# A minibinder against a bacterial deaminase-reductase domain

A protein surface that mixes leucine, isoleucine and proline with charged side chains poses two problems at once. A binder must cover the nonpolar groups closely enough to displace water, while leaving the polar groups either solvated or paired. The target here, a bacterial bifunctional deaminase-reductase C-terminal domain-containing protein, presented such a surface across helices and neighbouring loops.

Target sequence: MGKVLVYIASSLDGFIARRDDDISWLDKFSGDSVDYGYTEFMKNVGNAIMGARTYEQSLLHPERLLTSVKNYIITRRVLKTIPGIDTVFWHDSLSDLVATIKKESDLDIFIVGGGQIISRFIDEGLVDEVRQFIVPVILHDGIPLYSQLTREISLDLIDTVKYQTGIVELRYSLNNEQHQ

Starting minibinder, 73 residues: MSYKERAEEAYREVKKEYEAKGIKLTILKGHSNPLGDSTVFYYVVKHDDDHYLFWAEVSKDGVKNKLYEVQKR

The predicted pose of the binder on its target:
């Protein structure tokens, strides 16, 4: 049975982008010699889920388009679709979405972003693991990774990886047991 | 012509059509990916504050393309 996974970079102070969606602060950590396990991560992913803002950003930055998976866009809007990108618009409950995907696939589910969508999935107890890459920068402001959560969520450490670039990867499982 | 040159030619045809209507298109960036036996080319394109995505699938059998409105600013 596939896992519901977050795989994302943030600044040390918890932001995933500047307020204008700019992520250029990541550019100097990109390189041909270090892919931070992305290729191996994507091999096990069959479905991706994202918000409308994240999807629209990928249309402006087509290198971000996920061509090997089925993409679910959380929105009530009818947005443009691109041939060759398997795209479904979803506006029902998130738990129903996960259940629907798991009925048809044993592959992992990648919660791409943004921070609000990730936070909603976490708050609803739908995320199994977070792989968070801490980038050695303090942005002081931006779009937060975690926002509007309604409860405290305990984590168990799975692994850490220190990269020569100064990035630290943190892998946590989420304790999604029913709470009172 | 290479697949890249064929995509560029298809874009120039679209650009010419829009310029005949008084709409000047400018490429901001490009990207390409394999798609089976084809290659897909994406150009992020603008006119004033409006953004478009030019999509072209190039194969040995021909070129398919379309210009999508993405964002208006």
């Amino acid at each position: 049975m596939g896992k519901v996974l977050v795989y994302i970079a943030s600044s040390l102070d918890g932001f995933i982008a500047r307020r204008d969606d700019d992520i250029s602060w990541l550019d100097k950590f990109s390189g041909d010699s270090v892919d931070y396990g992305y290729t191996e991560f994507m091999k096990n992913v069959g479905n991706a889920i994202m918000g409308a803002r994240t999807y629209e950003q990928s249309l402006l930055h087509p290198e971000r388009l996920l061509t090997s998976v089925k993409n679910y866009i959380i929105t009530r809007r009818v947005l443009k679709t691109i041939p060759g990108i398997d795209t479904v618009f979803w506006h029902d409950s998130l738990s129903d979405l996960v259940a629907t995907i798991k009925k048809e696939s044993d592959l992992d589910i990648f919660i791409v972003g943004g921070g609000q969508i990730i936070s909603r999935f976490i708050d609803e107890g739908l995320v199994d693991e977070v792989r968070q890459f801490i980038v050695p920068v303090i942005l002081h402001d931006g779009i937060p990774l975690y926002s509007q959560l309604t409860r405290e969520i305990s984590l168990d450490l799975i692994d850490t990886v220190k990269y020569q670039t100064g990035i630290v990867e943190l892998r946590y499982s989420l304790n999604n047991e029913q709470h009172q | 012509m290479s697949y890249k040159e064929r995509a560029e030619e298809a874009y120039r045809e679209v650009k010419k059509e829009y310029e005949a209507k008084g709409i000047k298109l400018t490429i901001l960036k490009g990207h390409s990916n394999p798609l089976g036996d084809s290659t897909v080319f994406y150009y992020v394109v603008k006119h004033d504050d409006d953004h478009y995505l030019f999509w072209a699938e190039v194969s040995k059998d021909g070129v398919k393309n379309k210009l999508y409105e993405v964002q208006k600013r």

Nothing here was measured; every structure and every effect on binding was predicted by computation.

The binder began with four strands facing the target. On strand 1, Lys29 and His31 met target His61, Pro62 and Glu63. Tyr42 and Val44 on strand 2 and Leu53 on strand 3 converged on target Pro62. Binder Trp55 and Tyr68 covered target Ile82 and Pro83, while binder His51 and Val70 lay against the patch formed by target Leu59 and Leu60. Each design was made from, and compared with, the best one so far, called the baseline.

## Around target Pro62

The first design combined Lys29→Tyr on strand 1 with Tyr68→Ala on strand 4 and gave a large predicted loss. Lys29 had formed a hydrogen bond with target His61 and a salt bridge with Glu63, and Tyr68 had rested on target Ile82 and Pro83. The variant could not be placed reliably. Losing either the positive charge or the aromatic cover could have been responsible.

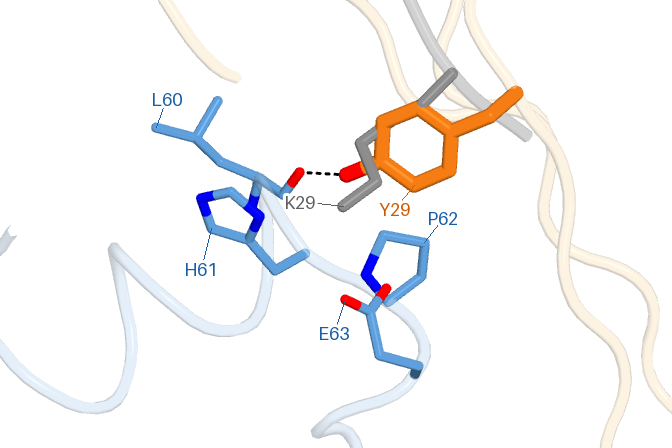
Lys29→Tyr beside target His61, Pro62 and Glu63, with the old side chain in gray, the new one in orange and target residues in blue. The close-ups each come from a single predicted structure, whose polar contacts are dashed; the discussion ignores those that don't recur across predictions.

With Tyr42→Arg on strand 2, predicted affinity decreased sharply. The tyrosine had lain against target Pro62 and Leu65, and no dependable binding mode emerged without it. A flexible, charged side chain was probably a poor substitute for a ring on these nonpolar groups.

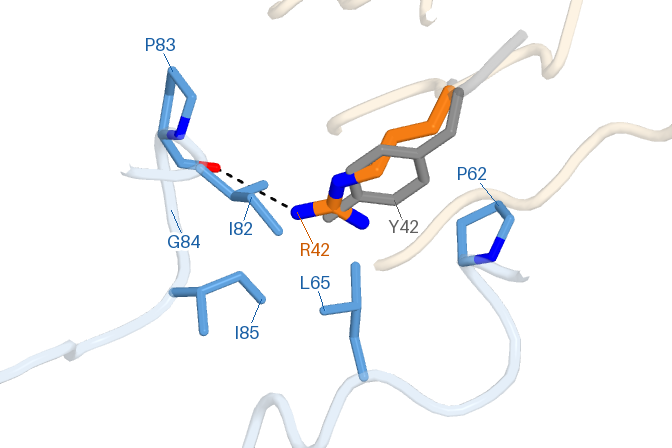
Tyr42→Arg among target Pro62, Leu65, Ile82 and Pro83.

## The patch at target Leu59 and Leu60

Pairing Val44→Leu on strand 2 with Val70→Phe in the terminal loop produced a predicted loss. Val44 had touched target Pro62, and Val70 target Leu59 and Leu60. Both replacements were still nonpolar but larger, which suggested crowding, although the modelled complex was too uncertain to show where.

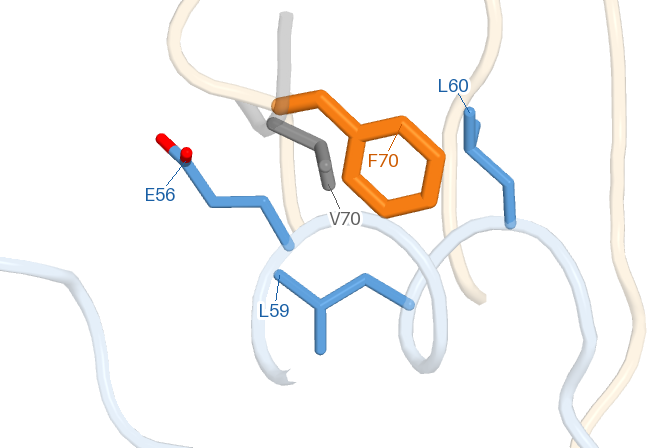
Val70→Phe near target Glu56, Leu59 and Leu60.

His51→Arg on strand 3 brought a predicted gain. Arginine leaned on target Leu60 as histidine had, and binder Leu53 acquired a contact with target Leu59. The long aliphatic stem of arginine may have covered the leucine while leaving its charge in water; no new salt bridge appeared. Arg51 entered the baseline.

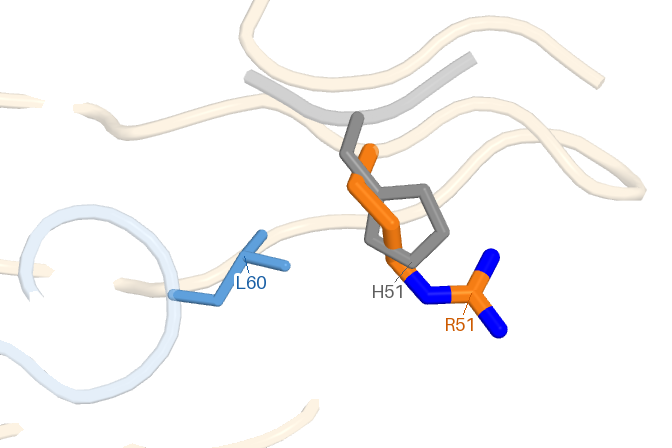
His51→Arg beside target Leu60.

## From target Pro62 to Thr67

His31→Phe on strand 1 decreased predicted affinity greatly. Histidine had sat against target Pro62 and Glu63, whereas the variant had no well-defined position on the target. Phenylalanine preserved a ring but lacked the polar nitrogens, which may have mattered next to a carboxylate.

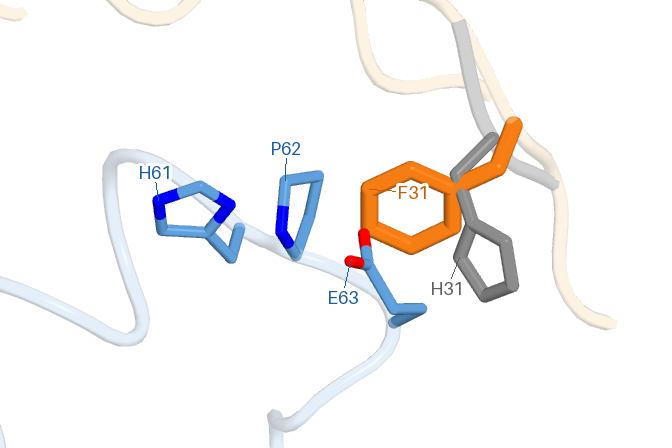
His31→Phe, overlaid on the baseline pose, with target His61, Pro62 and Glu63.

A design carrying Tyr42→Ile and Val70→Tyr showed a large predicted loss. It removed the ring over target Pro62 and Leu65 and introduced one where valine had met target Leu59 and Leu60. No trustworthy complex resulted, and either change of shape could have spoiled the fit.

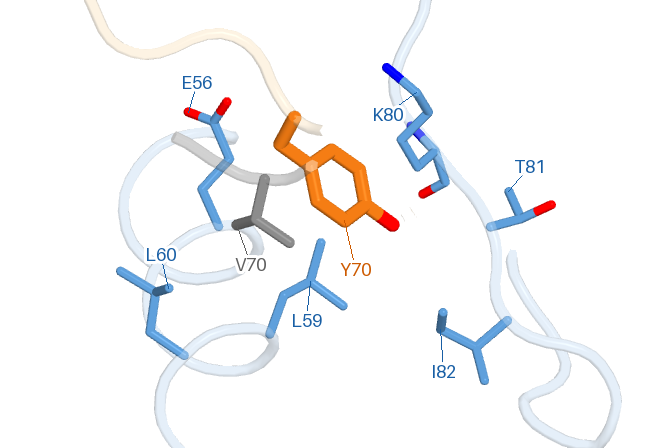
Val70→Tyr, overlaid on the baseline pose, with target Glu56, Leu59, Leu60 and Lys80.

Predicted affinity decreased with Tyr42→Lys. The binder adopted a different pose, in which lysine donated a hydrogen bond to the backbone of target Glu63. That bond apparently did not repay the loss of tyrosine's packing against target Pro62 and Leu65.

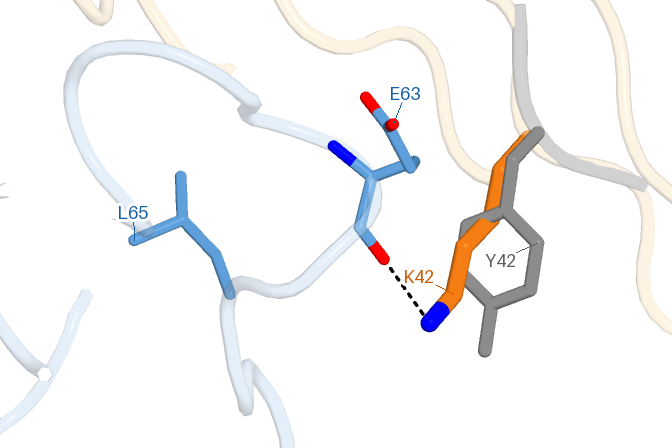
Tyr42→Lys near target Glu63 and Leu65, with the baseline binder overlaid on the variant's pose.

Asn33→Arg on strand 1 gave a large predicted gain. Asparagine had only grazed target Thr67, but the longer arginine both lay against it and formed a hydrogen bond with it. The pose also shifted, bringing binder Leu35 onto target Pro83 and Gly84, and binder Val40 onto Pro83. The benefit probably came from this broader seating as well as from the new bond. Arg33 joined Arg51 in the baseline.

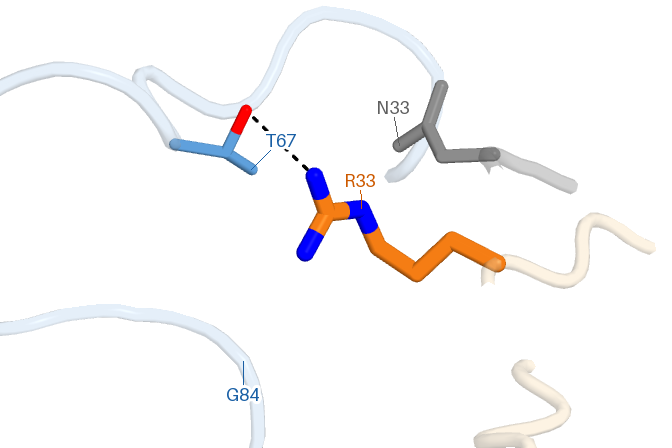
Asn33→Arg with target Thr67 and Gly84.

## The target loop from Ile82 to Gly84

Leu53→Phe on strand 3 caused a steep decrease in predicted affinity. In the baseline, this leucine spanned target Leu59 and Ile82, linking the helical patch to the loop. The variant yielded no reliable pose; a larger, rigid ring may have been unable to fit between them.

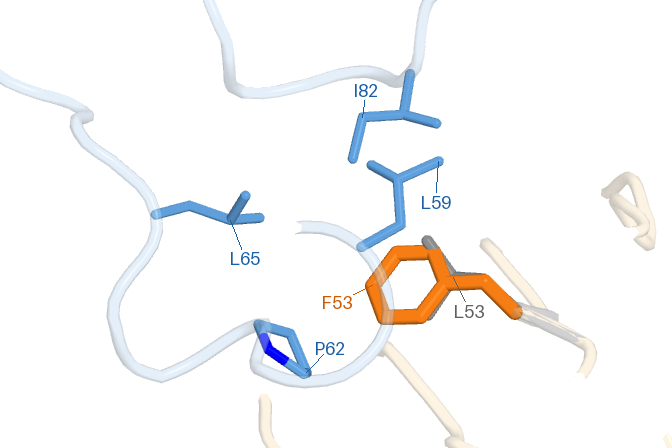
Leu53→Phe, overlaid on the baseline pose, among target Leu59, Pro62, Leu65 and Ile82.

Further along strand 3, Trp55→Lys led to a large predicted loss. The indole had covered target Ile82 and Pro83, and without it the binding geometry became uncertain. Aromatic faces pair well with proline rings, and a narrow, charged lysine presumably could not supply the same surface.

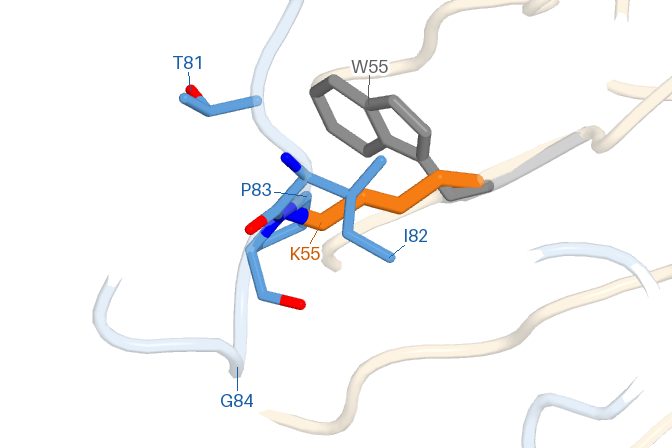
Trp55→Lys, overlaid on the baseline pose, beside target Ile82 and Pro83.

For Leu35→Phe on strand 1, the result was a predicted loss. Leucine had nestled against target Pro83 and Gly84, whereas phenylalanine merely brushed Gly84. Binder Val40 lost its contact with target Pro83, and binder Tyr42 its contact with Ile82. Binder Lys29 gained packing against target His61 but gave up a hydrogen bond to the Leu60 backbone. The bulkier ring seemed to disturb the seating of the whole sheet.

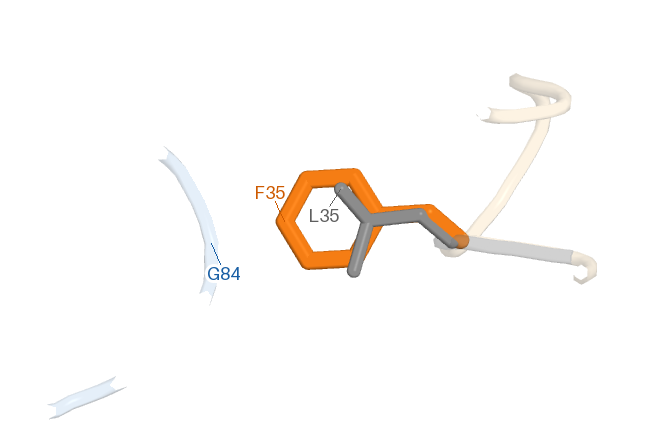
Leu35→Phe near target Gly84, with the baseline binder overlaid on the variant's pose.

Tyr42→Gly lowered predicted affinity by a wide margin. In the shifted baseline pose, tyrosine touched target Pro62 and Ile82 and formed a hydrogen bond with the Pro83 backbone. The variant could not be positioned with confidence. Glycine removed the side chain altogether and, being a poor strand former, may also have loosened the sheet.

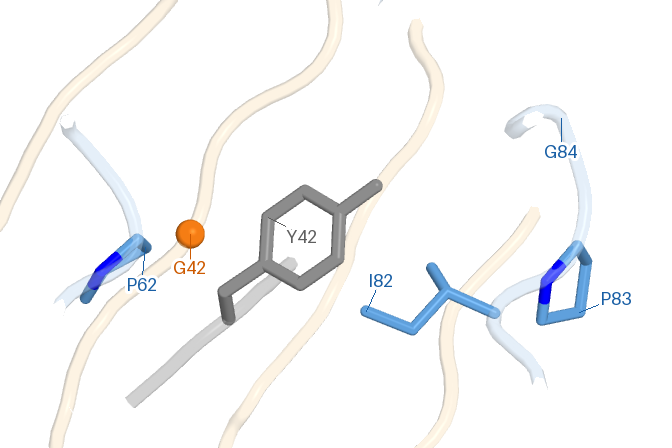
Tyr42→Gly among target Pro62, Ile82, Pro83 and Gly84.

## The charged rim

Lys66→Glu on strand 4 and Arg73→Gln at the C terminus together increased predicted affinity. Lys66 had made no persistent contact, but glutamate lay alongside target Lys80 and formed a salt bridge with it. Arg73 had scarcely reached target Arg53, whereas glutamine settled against both Arg53 and Asp21. Each mutation removed a positive charge near a positive target residue, so relief of repulsion plausibly contributed, though their shares could not be separated. Both were carried forward.

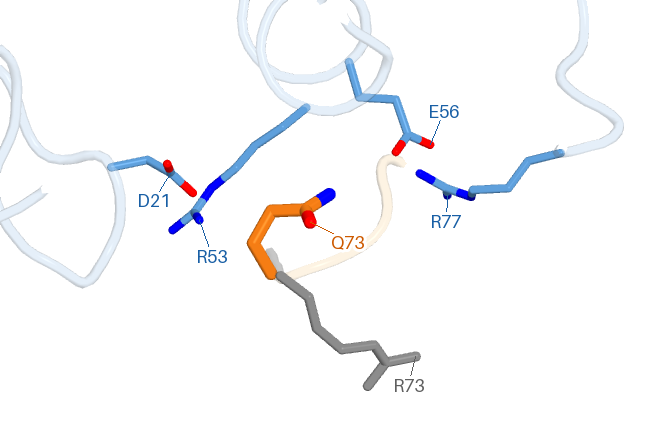
Arg73→Gln with target Asp21, Arg53, Glu56 and Arg77.

## The centre and its borders

Val44→Ile on strand 2 resulted in a predicted loss. Isoleucine touched target Leu60 and Pro62, just as valine did in the baseline, while binder Gln73 lost contact with target Asp21. The local contacts did not explain the outcome, although the added carbon may have altered a close fit.

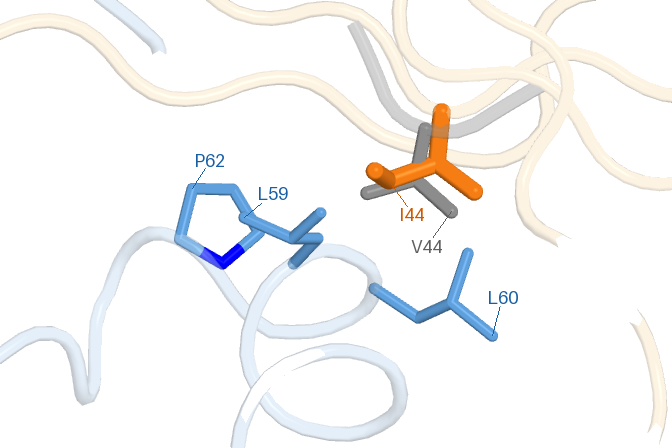
Val44→Ile beside target Leu59, Leu60 and Pro62.

Gln71→Ser in the terminal loop left predicted affinity essentially unchanged. Glutamine had rested on target Glu56, serine only skimmed Gln57, and binder Gln73 parted from target Asp21 and Arg53. These peripheral contacts therefore seemed to contribute little. The baseline kept Gln71.

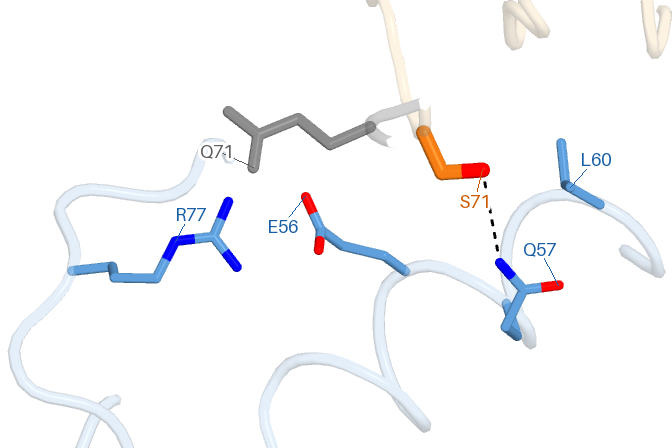
Gln71→Ser near target Glu56, Gln57, Leu60 and Arg77.

Val44→Leu, this time alone, gave a large predicted loss. Leucine still met target Leu60 and Pro62, and binder Lys29 and Leu53 gained packing against target Glu63 and Pro62, respectively. However, packing was lost between binder Leu35 and target Pro83, binder Glu66 and target Lys80, and binder Val70 and target Glu56. Together with the isoleucine result, this suggested that extra volume at the centre was accommodated at the expense of the wider fit.

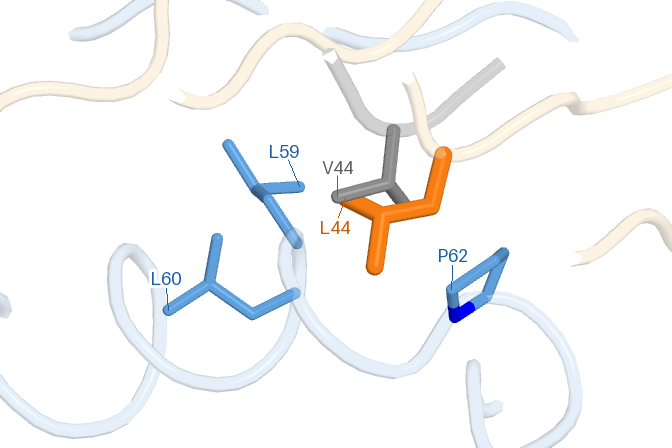
Val44→Leu beside target Leu59, Leu60 and Pro62.

When Tyr42→His was combined with Glu57→Gln on strand 3, predicted affinity decreased steeply. Histidine retained the contacts with target Pro62 and Ile82 but not the hydrogen bond to the Pro83 backbone. Binder Arg33 left target Thr67 to bond with that backbone and touch Ile85, and binder Val40 lost contact with Pro83. Binder residue 57 stayed at the fringe of Pro83 in either form. The missing tyrosine hydroxyl was a plausible cause, but an effect of Gln57 could not be excluded.

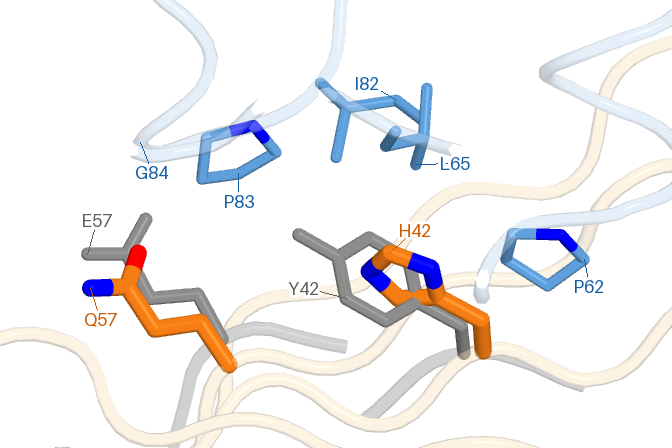
Tyr42→His and Glu57→Gln with target Pro62, Leu65, Ile82 and Pro83.

## The interface as a whole

The best design carried Asn33→Arg, His51→Arg, Lys66→Glu and Arg73→Gln. It showed a large predicted gain over the start, and its interface was modelled with confidence.

Final sequence: MSYKERAEEAYREVKKEYEAKGIKLTILKGHSRPLGDSTVFYYVVKHDDDRYLFWAEVSKDGVKNELYEVQKQ

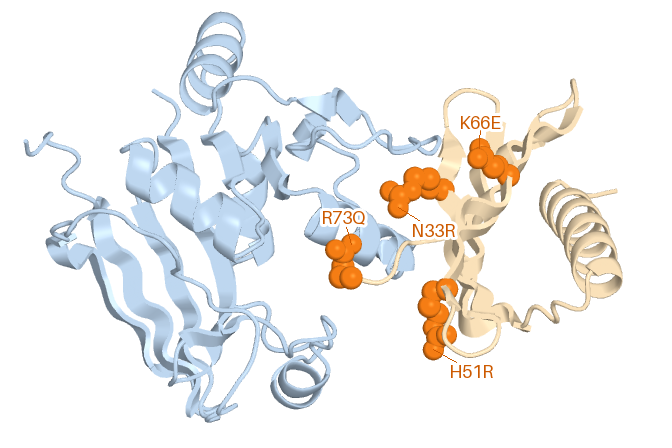
The final complex, with the target in pale blue, the binder in pale orange and the side chains that differ from the start as orange spheres.

The predictions favored a closely fitted nonpolar centre over target Leu59, Leu60, Pro62, Ile82 and Pro83. On the binder, this meant a small valine at 44, leucines at 35 and 53, and the broad ring of tryptophan at 55. At 42 they favored tyrosine, which in the final pose combined packing with a hydrogen bond to the target backbone; every design that replaced it showed a predicted loss.

Around that centre, the predictions favored polar side chains matched to their neighbours: binder Arg33 reaching target Thr67, Arg51 lying over target Leu60, and His31 beside target Glu63. Glu66 opposite target Lys80 and a neutral Gln73 near target Arg53 were favored as a pair. Support for keeping binder Lys29, Tyr68 and Val70 came only from double mutations, and position 71 tolerated serine. The predictions argued against added bulk at binder positions 35, 44 and 53, phenylalanine at 31, and positive charges in place of the aromatic rings at 42 and 55.